# Antibody Fv designs against a Burkholderia dolosa lectin domain

The target was the calcium-mediated lectin domain-containing protein from Burkholderia dolosa.

Target sequence: MSASNTQISLQPNTRYGATVLVNSPVVQTVTLHIDGGNANGQQFVGSAASVTSNLGTYVFSTGASGKVTLDVTSDGASSSISVRDMLSSLGCVVAGASGKNDTHQLFNDALVVFNGPLK

Starting Fv, numbered sequentially along each chain: VH: EVQLVESGGGLVQPGGSLRLSCAASGFTLGDNRIHWVRQAPGQGLEWVAYIRAKYGLLSYADSVKGRFTISADTSKNTAYLQMNSLRAEDTAVYYCARLYVEQIGQTLYSKLDYWGQGTLVTVSS VL: DIQMTQSPSSLSASVGDRVTITCRASQSIGDFLAWYQQKPGKAPKLLIYSASILASGVPSRFSGSRSGTDFTLTISSLQPEDFATYYCQQIDFPKMRMTFGQGTKVEIK

Structure prediction before any mutation:
């Protein structure tokens, strides 16, 4: 079984925060890999029932490519990911994920918000 | 009172098939995560398969993928393990267990909190 | 694939001894590790979950700890009922898979 992933373009050589919110009783596992950055990836694991859970913020720096890879699973099954650069600046990039469990495919089982450059 | 009871084990020839049952009481099986774990005679524990029936989610160990099928009947509060193309190395006591998961703040807690007593499957010619 | 290397495979100890069993994960698993006790002919019984949390009804002589990818189960003063086989277990939430250590048989000396 192979995992699905999504490559996201951020500003090169730039400090960002990634904040993860979950909204599903199915366990969301969010794995973030930074190409050439200052960290070897970060994983968030959590769930929520009839609430939103904030799994915290991971601060990192992008490498020369500005690329990060996001993988999301829902109780072990690969989720579909939709990405939006909210302001066409790469300063607020949001990824939303829907697992197989989300029959309406709202892309809100897990949200990953990238904020940068950090000031 | 939470209980899990396995049944359906027995003696079967190589290449044969067998269906195990895991009957749950004291909780709604379809809302929970059920795992099968096996233990060959004199050996350690080996994870086999997982089902979350409410969401149609499942996973298999590589050693059984393609030969075993996990399923559930929520109206009977029972999970099943259909074992096909059985081999001698599938000989084991088969347990079902519940994975309990709870989010508190930013932290996810998990444990296999309830286990059945097991059912023996013997595959021999 | 996450591998769990458990050591020792067996040990002999006397009542009252301090017993330490270790598991090493092949990669970071956070605190997603549990310890189980199993006696012959019985299902495994949960002792410790989330690396260090004592399960309900388990005596306080049992404890768990983590240092990086190294995990330790400690029995501070071994009792006659503690002669059993012990297993560590991790859960790989990205794939919803589990792996058990090979087991440690604790025998009377």
């Amino acid at each position: 079984m192979s995992a699905s992933n999504t490559q996201i373009s951020l500003q090169p050589n730039t400090r960002y925060g990634a904040t993860v919110l979950v909204n599903s009783p199915v366990v969301q596992t969010v794995t973030l890999h930074i190409d050439g950055g200052n960290a070897n990836g970060q994983q968030f694991v959590g769930s929520a029932a009839s609430v939103t859970s904030n799994l915290g913020t991971y601060v990192f720096s992008t490498g020369a490519s500005g690329k990060v890879t996001l993988d999301v699973t829902s109780d072990g099954a690969s989720s579909s990911i939709s990405v939006r650069d909210m302001l066409s600046s790469l300063g607020c990039v949001v990824a939303g994920a829907s697992g197989k469990n989300d029959t309406h495919q709202l892309f809100n089982d897990a949200l990953v918000v990238f904020n940068g450059p950090l000031k | 009172e939470v209980q899990l009871v396995e049944s359906g084990g027995g003696l079967v020839q190589p290449g044969g098939s067998l269906r195990l049952s895991c009957a749950a009481s004291g909780f709604t099986l379809g809302d929970n995560r059920i795992h099968w774990v096996r233990q060959a005679p004199g050996q350690g524990l080996e994870w086999v398969a997982y089902i979350r029936a409410k969401y149609g989610l499942l996973s298999y160990a590589d050693s059984v993928k393609g030969r075993f099928t996990i399923s559930a009947d929520t109206s009977k509060n029972t999970a099943y393990l259909q074992m096909n193309s059985l081999r001698a190395e599938d000989t084991a006591v088969y347990y079902c267990a519940r994975l309990y998961v709870e989010q508190i703040g930013q932290t996810l807690y998990s444990k296999l909190d309830y286990w059945g007593q097991g059912t023996l499957v013997t595959v021999s010619s | 694939d996450i591998q769990m290397t458990q050591s020792p495979s067996s040990l002999s100890a006397s009542v009252g001894d301090r017993v330490t069993i270790t598991c090493r994960a092949s990669q970071s698993i956070g605190d997603f590790l549990a310890w189980y006790q199993q006696k012959p002919g019985k299902a495994p019984k949960l002792l410790i979950y989330s690396a260090s949390i004592l399960a309900s009804g388990v005596p306080s002589r049992f404890s768990g700890s983590r240092s990086g990818t190294d995990f330790t189960l400690t029995i501070s003063s071994l009792q006659p009922e503690d002669f059993a086989t012990y297993y560590c277990q991790q859960i790989d939430f990205p794939k919803m898979r589990m792996t058990f250590g090979q087991g440690t048989k604790v025998e009377i000396k």

All structures and binding outcomes here were predicted computationally, and none was measured.

## 1. Heavy-chain Arg52Glu

The mutation was heavy-chain Arg52Glu, in CDR-H2, and the predicted outcome for binding was a large decline. Arg52 had formed a salt bridge with target Asp75, whereas the glutamate variant could not be placed reliably on the target. Reversing the charge probably turned attraction into repulsion. The starting design remained the incumbent.

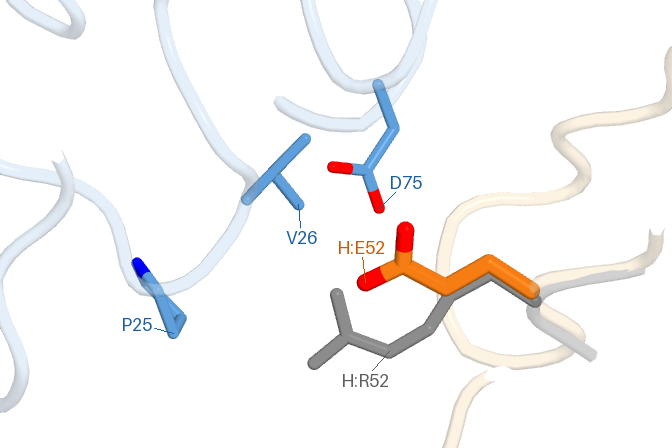
Heavy-chain Arg52Glu overlaid on the earlier pose, with the old side chain gray, the new one orange, and target Pro25, Val26 and Asp75 blue. Here and below, any dashes link polar atoms that lie close in one sampled model; only those that persist from model to model count as bonds in the text.

## 2. Heavy-chain Leu57Phe

Heavy-chain Leu57Phe, in CDR-H2, was predicted to enhance affinity. Leucine had rested against target Val26, Asp75 and Lys100. Phenylalanine kept these neighbors and also reached Ser74, Ala77 and Asn101, suggesting that a broad ring better filled the space between the target's loops. Although heavy-chain Gln103 lost its packing on target Gly46, this design became the incumbent.

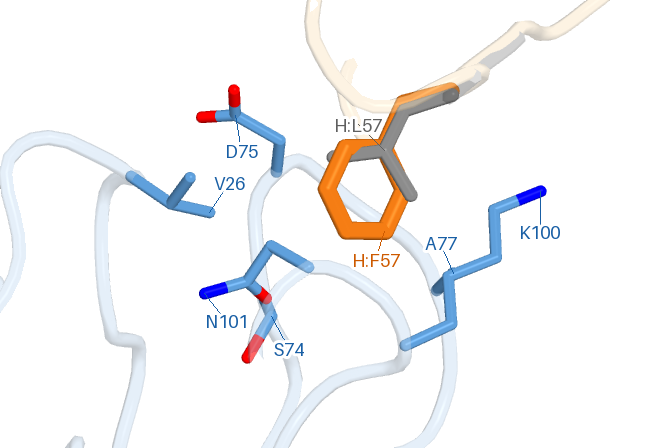
Heavy-chain Leu57Phe with target Val26, Ser74, Asp75, Ala77, Lys100 and Asn101.

## 3. Heavy-chain Arg52Tyr

Bearing heavy-chain Arg52Tyr, the binder was predicted to bind more strongly. The salt bridge to target Asp75 gave way to packing on target Val26, and heavy-chain Tyr50 gained a hydrogen bond to the Asp75 backbone. Position 52 apparently needed no positive charge, perhaps because heavy-chain Arg33 already paired with Asp75. Tyr52 was carried forward alongside Phe57.

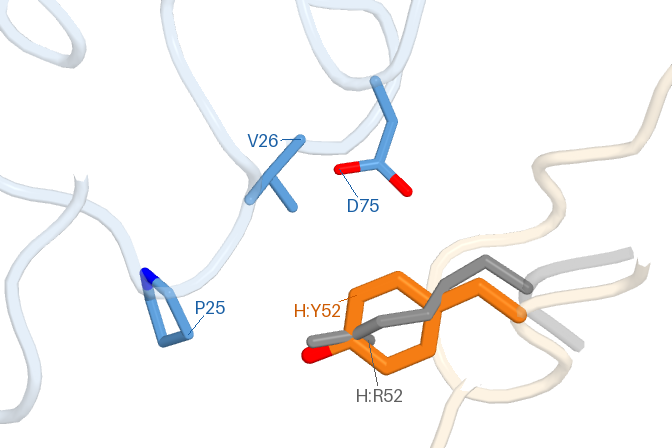
Heavy-chain Arg52Tyr with target Pro25, Val26 and Asp75.

## 4. Heavy-chain Gln103Ile

For heavy-chain Gln103Ile, in CDR-H3, predicted affinity went down. Glutamine had both packed on target Ser47 and hydrogen-bonded to its backbone; isoleucine, with no polar group, kept only the packing.

Heavy-chain Gln106 also moved from target Leu55 to Asn54, packing there and bonding to its backbone. Heavy-chain Arg33 lost its bond to the target's Pro25 backbone, and heavy-chain Tyr52 left target Val26. The glutamine amide may therefore have helped seat the wider interface, and the incumbent kept it.

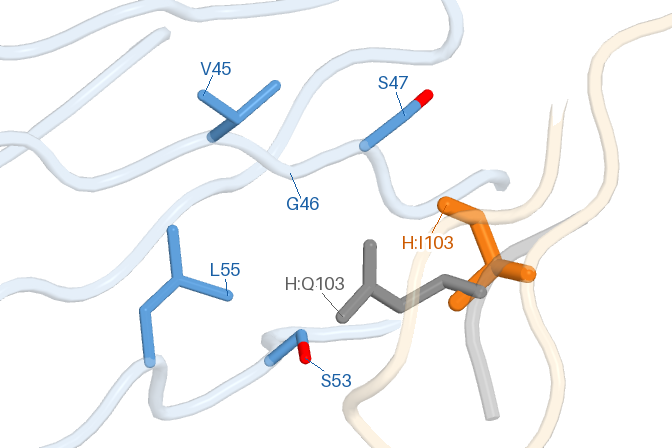
Heavy-chain Gln103Ile with target Val45, Gly46, Ser47, Ser53 and Leu55.

## 5. Heavy-chain Arg33Ile

Heavy-chain Arg33Ile was introduced in CDR-H1, and the predicted result was a steep decline in binding. Arginine had linked separate target loops, hydrogen-bonding to the Pro25 backbone while packing against Asp75 and forming a salt bridge with it. Isoleucine offered neither the charge nor the hydrogen-bond donors, which likely explained why no dependable complex emerged. The incumbent was unchanged.

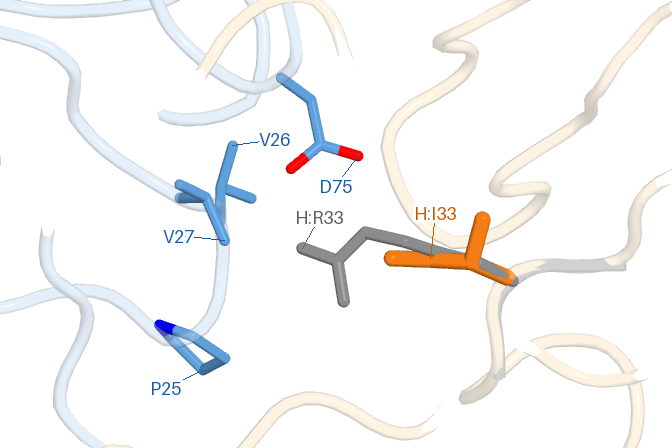
Heavy-chain Arg33Ile overlaid on the earlier pose, with target Pro25, Val26, Val27 and Asp75.

## 6. Light-chain Lys95Pro

Light-chain Lys95Pro, in CDR-L3, was predicted to reduce affinity severely. The variant had no credible binding pose, yet lysine had only grazed target Gly76, so its contacts did not explain the loss. Proline restricts the backbone and removes its amide hydrogen, and may have distorted the loop carrying light-chain Phe93, Pro94 and Met96. Lys95 stayed.

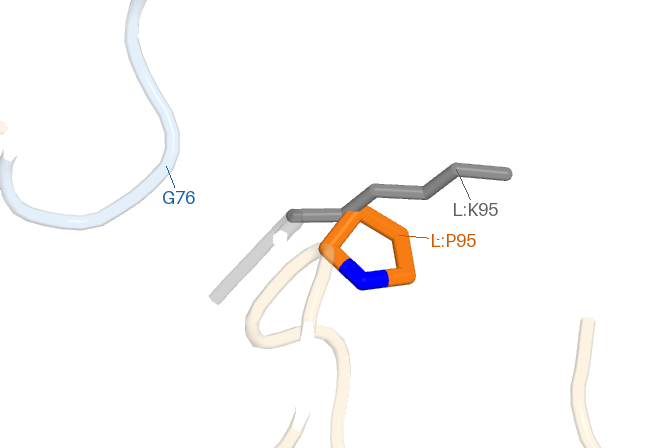
Light-chain Lys95Pro overlaid on the earlier pose, with target Gly76.

## 7. Heavy-chain Gly56Ile

With heavy-chain Gly56Ile in CDR-H2, the binder was expected to bind far less strongly. The glycine backbone had hydrogen-bonded to target Lys100, and after the mutation the binder's placement was uncertain. A bulky, branched side chain may have blocked that close approach or disfavored a backbone shape that glycine adopts easily. The mutation was discarded.

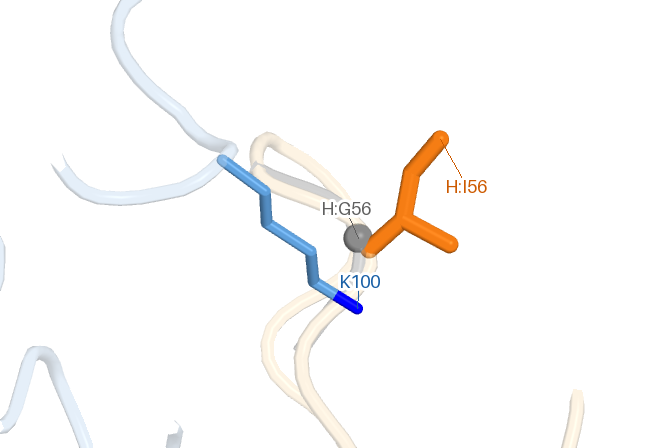
Heavy-chain Gly56Ile overlaid on the earlier pose, with target Lys100.

## 8. Heavy-chain Tyr50Asn

The affinity prediction for heavy-chain Tyr50Asn, in CDR-H2, fell sharply. Tyrosine had hydrogen-bonded to both the side chain and the backbone of target Asp75, while the asparagine variant gave no trustworthy pose. Asparagine can also form hydrogen bonds, but was probably too short to reach where the ring had held the hydroxyl. The incumbent retained Tyr50.

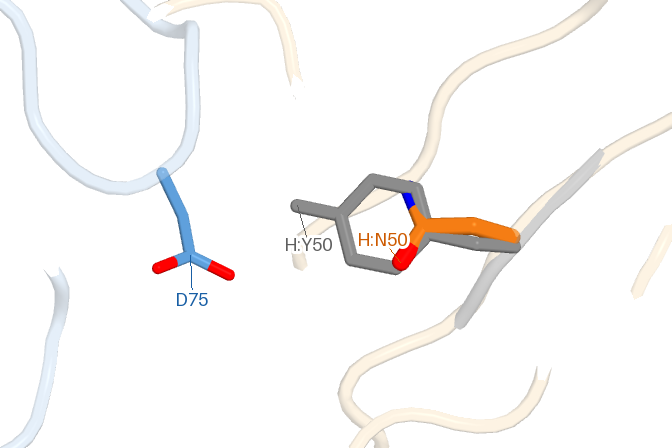
Heavy-chain Tyr50Asn overlaid on the earlier pose, with target Asp75.

## 9. Heavy-chain Phe57Arg

The next change was heavy-chain Phe57Arg, and the modelled outcome was a decline in binding. Arginine still packed on target Val26 and Asp75 and hydrogen-bonded to the side chain and backbone of Ser74, but lacked the ring's packing on Ser74, Ala77, Lys100 and Asn101.

Heavy-chain Tyr55 also lost target Asn101, and heavy-chain Gly56 lost its bond to target Lys100. The new polar contacts apparently could not compensate for releasing that loop, and Phe57 stayed.

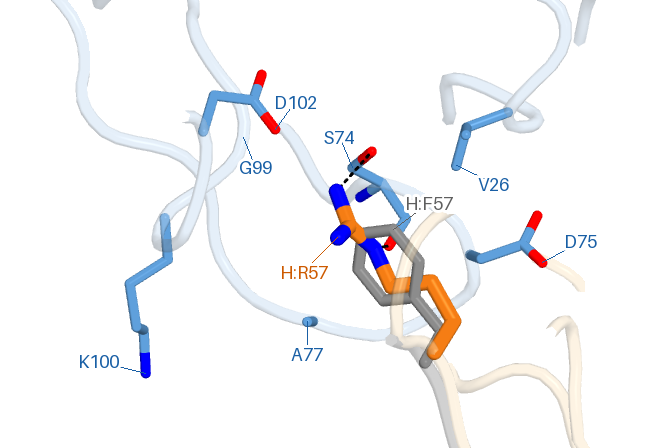
Heavy-chain Phe57Arg with target Val26, Ser74, Asp75, Ala77, Gly99, Lys100 and Asp102.

## 10. Heavy-chain Tyr55Arg

Heavy-chain Tyr55Arg, in CDR-H2, was computed to be roughly affinity-neutral. Tyrosine had lain against target Pro25, Val26 and Asn101, and arginine kept Pro25 and Val26. Its long aliphatic stem plausibly stood in for the ring on these nonpolar residues, and losing the Asn101 contact alone seemed to cost little. With no clear gain, the incumbent kept Tyr55.

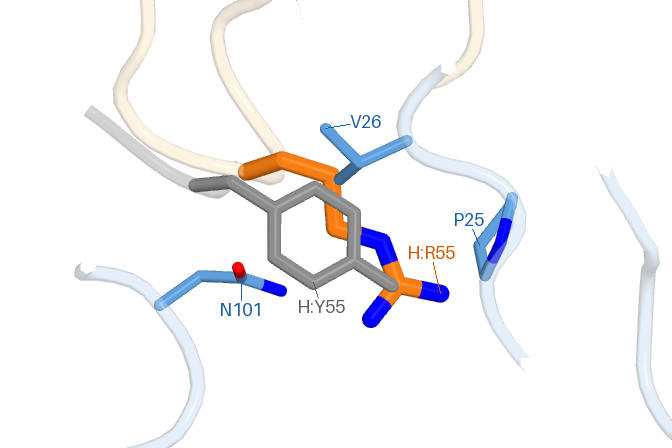
Heavy-chain Tyr55Arg with target Pro25, Val26 and Asn101.

## 11. Light-chain Met96Arg

Carrying light-chain Met96Arg in CDR-L3, the binder was predicted to bind much more weakly. Methionine had packed on target Asp75. Arginine did so too, adding packing on Gly76 and a hydrogen bond to the Asp75 backbone, but no salt bridge.

Meanwhile, heavy-chain Arg33 lost its salt bridge to target Asp75, heavy-chain Tyr50 lost its bond to that residue's backbone, and heavy-chain Phe57 lost target Ala77. The added arginine seemed to displace better partners from a crowded site, and it was not kept.

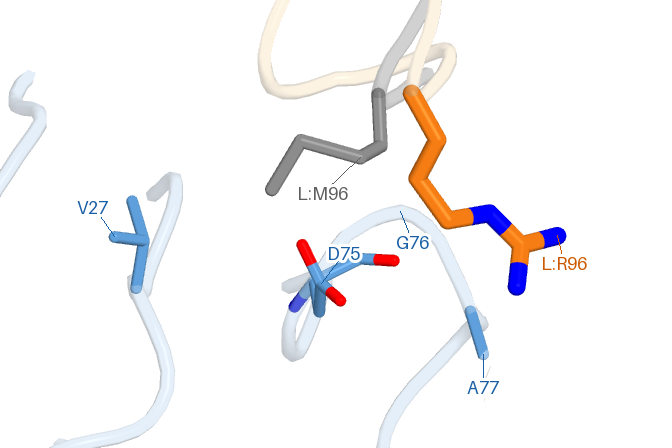
Light-chain Met96Arg with target Val27, Asp75, Gly76 and Ala77.

## 12. Light-chain Phe93Thr

For light-chain Phe93Thr, in CDR-L3, predicted affinity dropped steeply. Phenylalanine had covered target Val27 and Val45, a hydrophobic patch spanning a loop and a strand. The threonine variant yielded no convincing complex, probably because a small, partly polar side chain could not bury both valines. The incumbent stood.

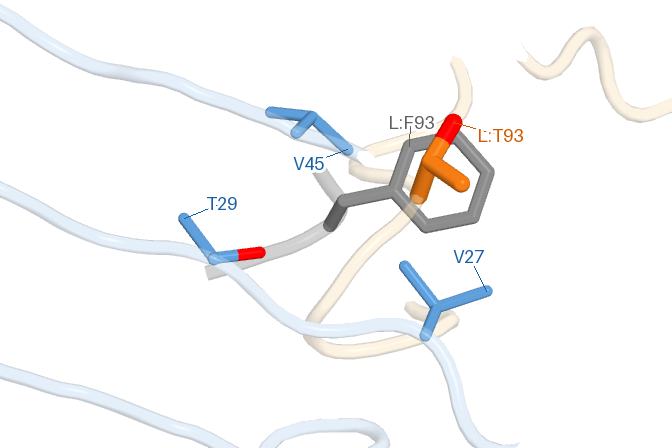
Light-chain Phe93Thr overlaid on the earlier pose, with target Val27, Thr29 and Val45.

## 13. Heavy-chain Phe57Thr

The binder received heavy-chain Phe57Thr, and the expected effect on binding was a decline. Threonine hydrogen-bonded to target Asp75 and packed against it, but reached none of the ring's other partners. As with Arg57, heavy-chain Tyr55 and Gly56 lost their contacts with target Asn101 and Lys100, although light-chain Met96 gained target Val27.

Phenylalanine had outperformed leucine, arginine and threonine here, suggesting that broad packing mattered more than added hydrogen bonds. It remained in the incumbent.

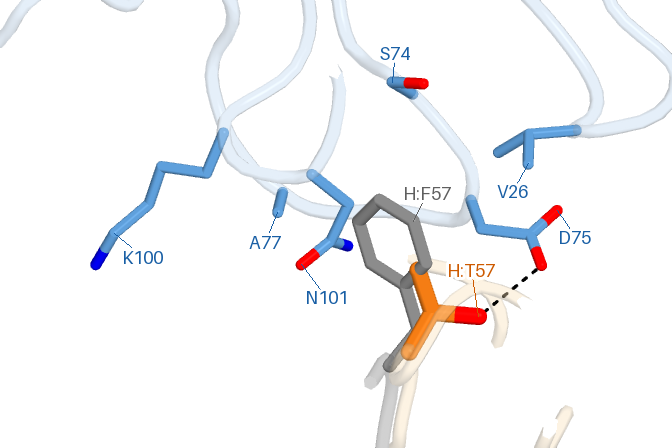
Heavy-chain Phe57Thr with target Val26, Ser74, Asp75, Ala77, Lys100 and Asn101.

## 14. Light-chain Pro94Ala

Light-chain Pro94Ala, in CDR-L3, was modelled as affinity-enhancing. Like proline, alanine packed on target Thr29 and hydrogen-bonded through its backbone to target Thr73. Elsewhere, heavy-chain Tyr52 lost its packing on target Val26, so the contacts did not account for the gain. Removing the proline ring may have let the loop settle more comfortably. This design, with Tyr52, Phe57 and Ala94, became the incumbent.

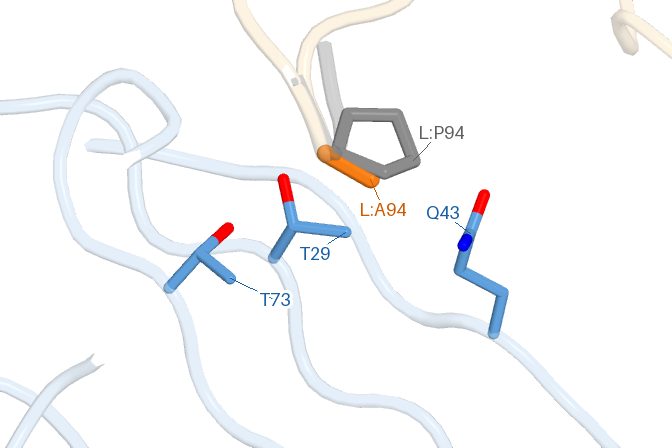
Light-chain Pro94Ala with target Thr29, Gln43 and Thr73.

## 15. Heavy-chain Arg33Gly

With heavy-chain Arg33Gly, the binder was predicted to bind far less tightly. Glycine removed the side chain that had bonded to the target's Pro25 backbone and paired with Asp75, and no reliable pose was found. The similar result with isoleucine suggested that the position depended on arginine's reach and charged tip, which neither hydrophobic bulk nor empty space replaced. Arg33 was retained.

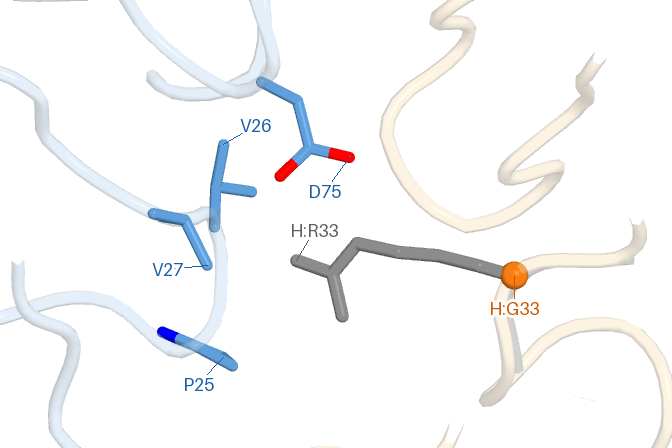
Heavy-chain Arg33Gly overlaid on the earlier pose, with target Pro25, Val26, Val27 and Asp75.

## 16. Heavy-chain Leu108Gly

The affinity prediction for heavy-chain Leu108Gly, in CDR-H3, went down. Leucine had packed on target Val27 and Gly46, whereas glycine made no lasting contact. Heavy-chain Val101 picked up target Val27, which may have partly offset the lost hydrophobic cover. The incumbent kept Leu108.

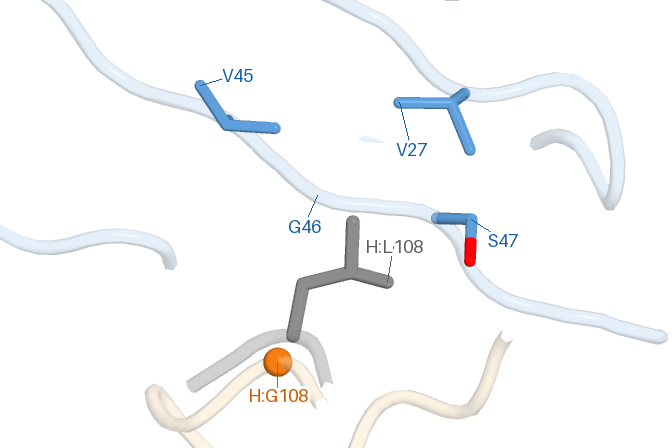
Heavy-chain Leu108Gly with target Val27, Val45, Gly46 and Ser47.

## The final design and what the predictions favored

The best design was design 14, combining heavy-chain Arg52Tyr and Leu57Phe with light-chain Pro94Ala. It had a confidently modelled interface and was predicted to bind far better than the starting Fv.

Final sequence: VH: EVQLVESGGGLVQPGGSLRLSCAASGFTLGDNRIHWVRQAPGQGLEWVAYIYAKYGFLSYADSVKGRFTISADTSKNTAYLQMNSLRAEDTAVYYCARLYVEQIGQTLYSKLDYWGQGTLVTVSS VL: DIQMTQSPSSLSASVGDRVTITCRASQSIGDFLAWYQQKPGKAPKLLIYSASILASGVPSRFSGSRSGTDFTLTISSLQPEDFATYYCQQIDFAKMRMTFGQGTKVEIK

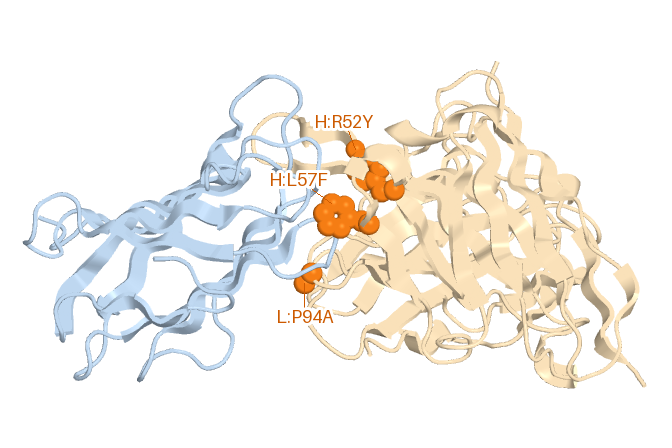
The whole final complex, with the target pale blue, the binder pale orange, and side chains that differ from the start as orange spheres.

The predictions favored a specific set of partners around target Asp75: heavy-chain Arg33 for the salt bridge and the link to target Pro25, heavy-chain Tyr50 for hydrogen bonds, and light-chain Met96 for uncharged packing. Heavy-chain position 52 did best with neutral tyrosine, even though it made no steady contact in the final model.

They also favored large hydrophobic side chains at heavy-chain Phe57, between the target's Val26, Asp75 and Lys100 loops, and at light-chain Phe93 and heavy-chain Leu108, over target Val27, Val45 and Gly46. Heavy-chain Gln103 supplied a polar tip for the target's Ser47 backbone. Small residues suited heavy-chain Gly56 and light-chain Ala94, whose backbones bonded to target Lys100 and Thr73, while heavy-chain position 55 tolerated tyrosine or arginine.

The predictions argued against placing an acid at heavy-chain 52 or an arginine at light-chain 96, both near target Asp75. They likewise disfavored bulk at heavy-chain 56, proline at light-chain 95, and trading broad packing for isolated hydrogen bonds.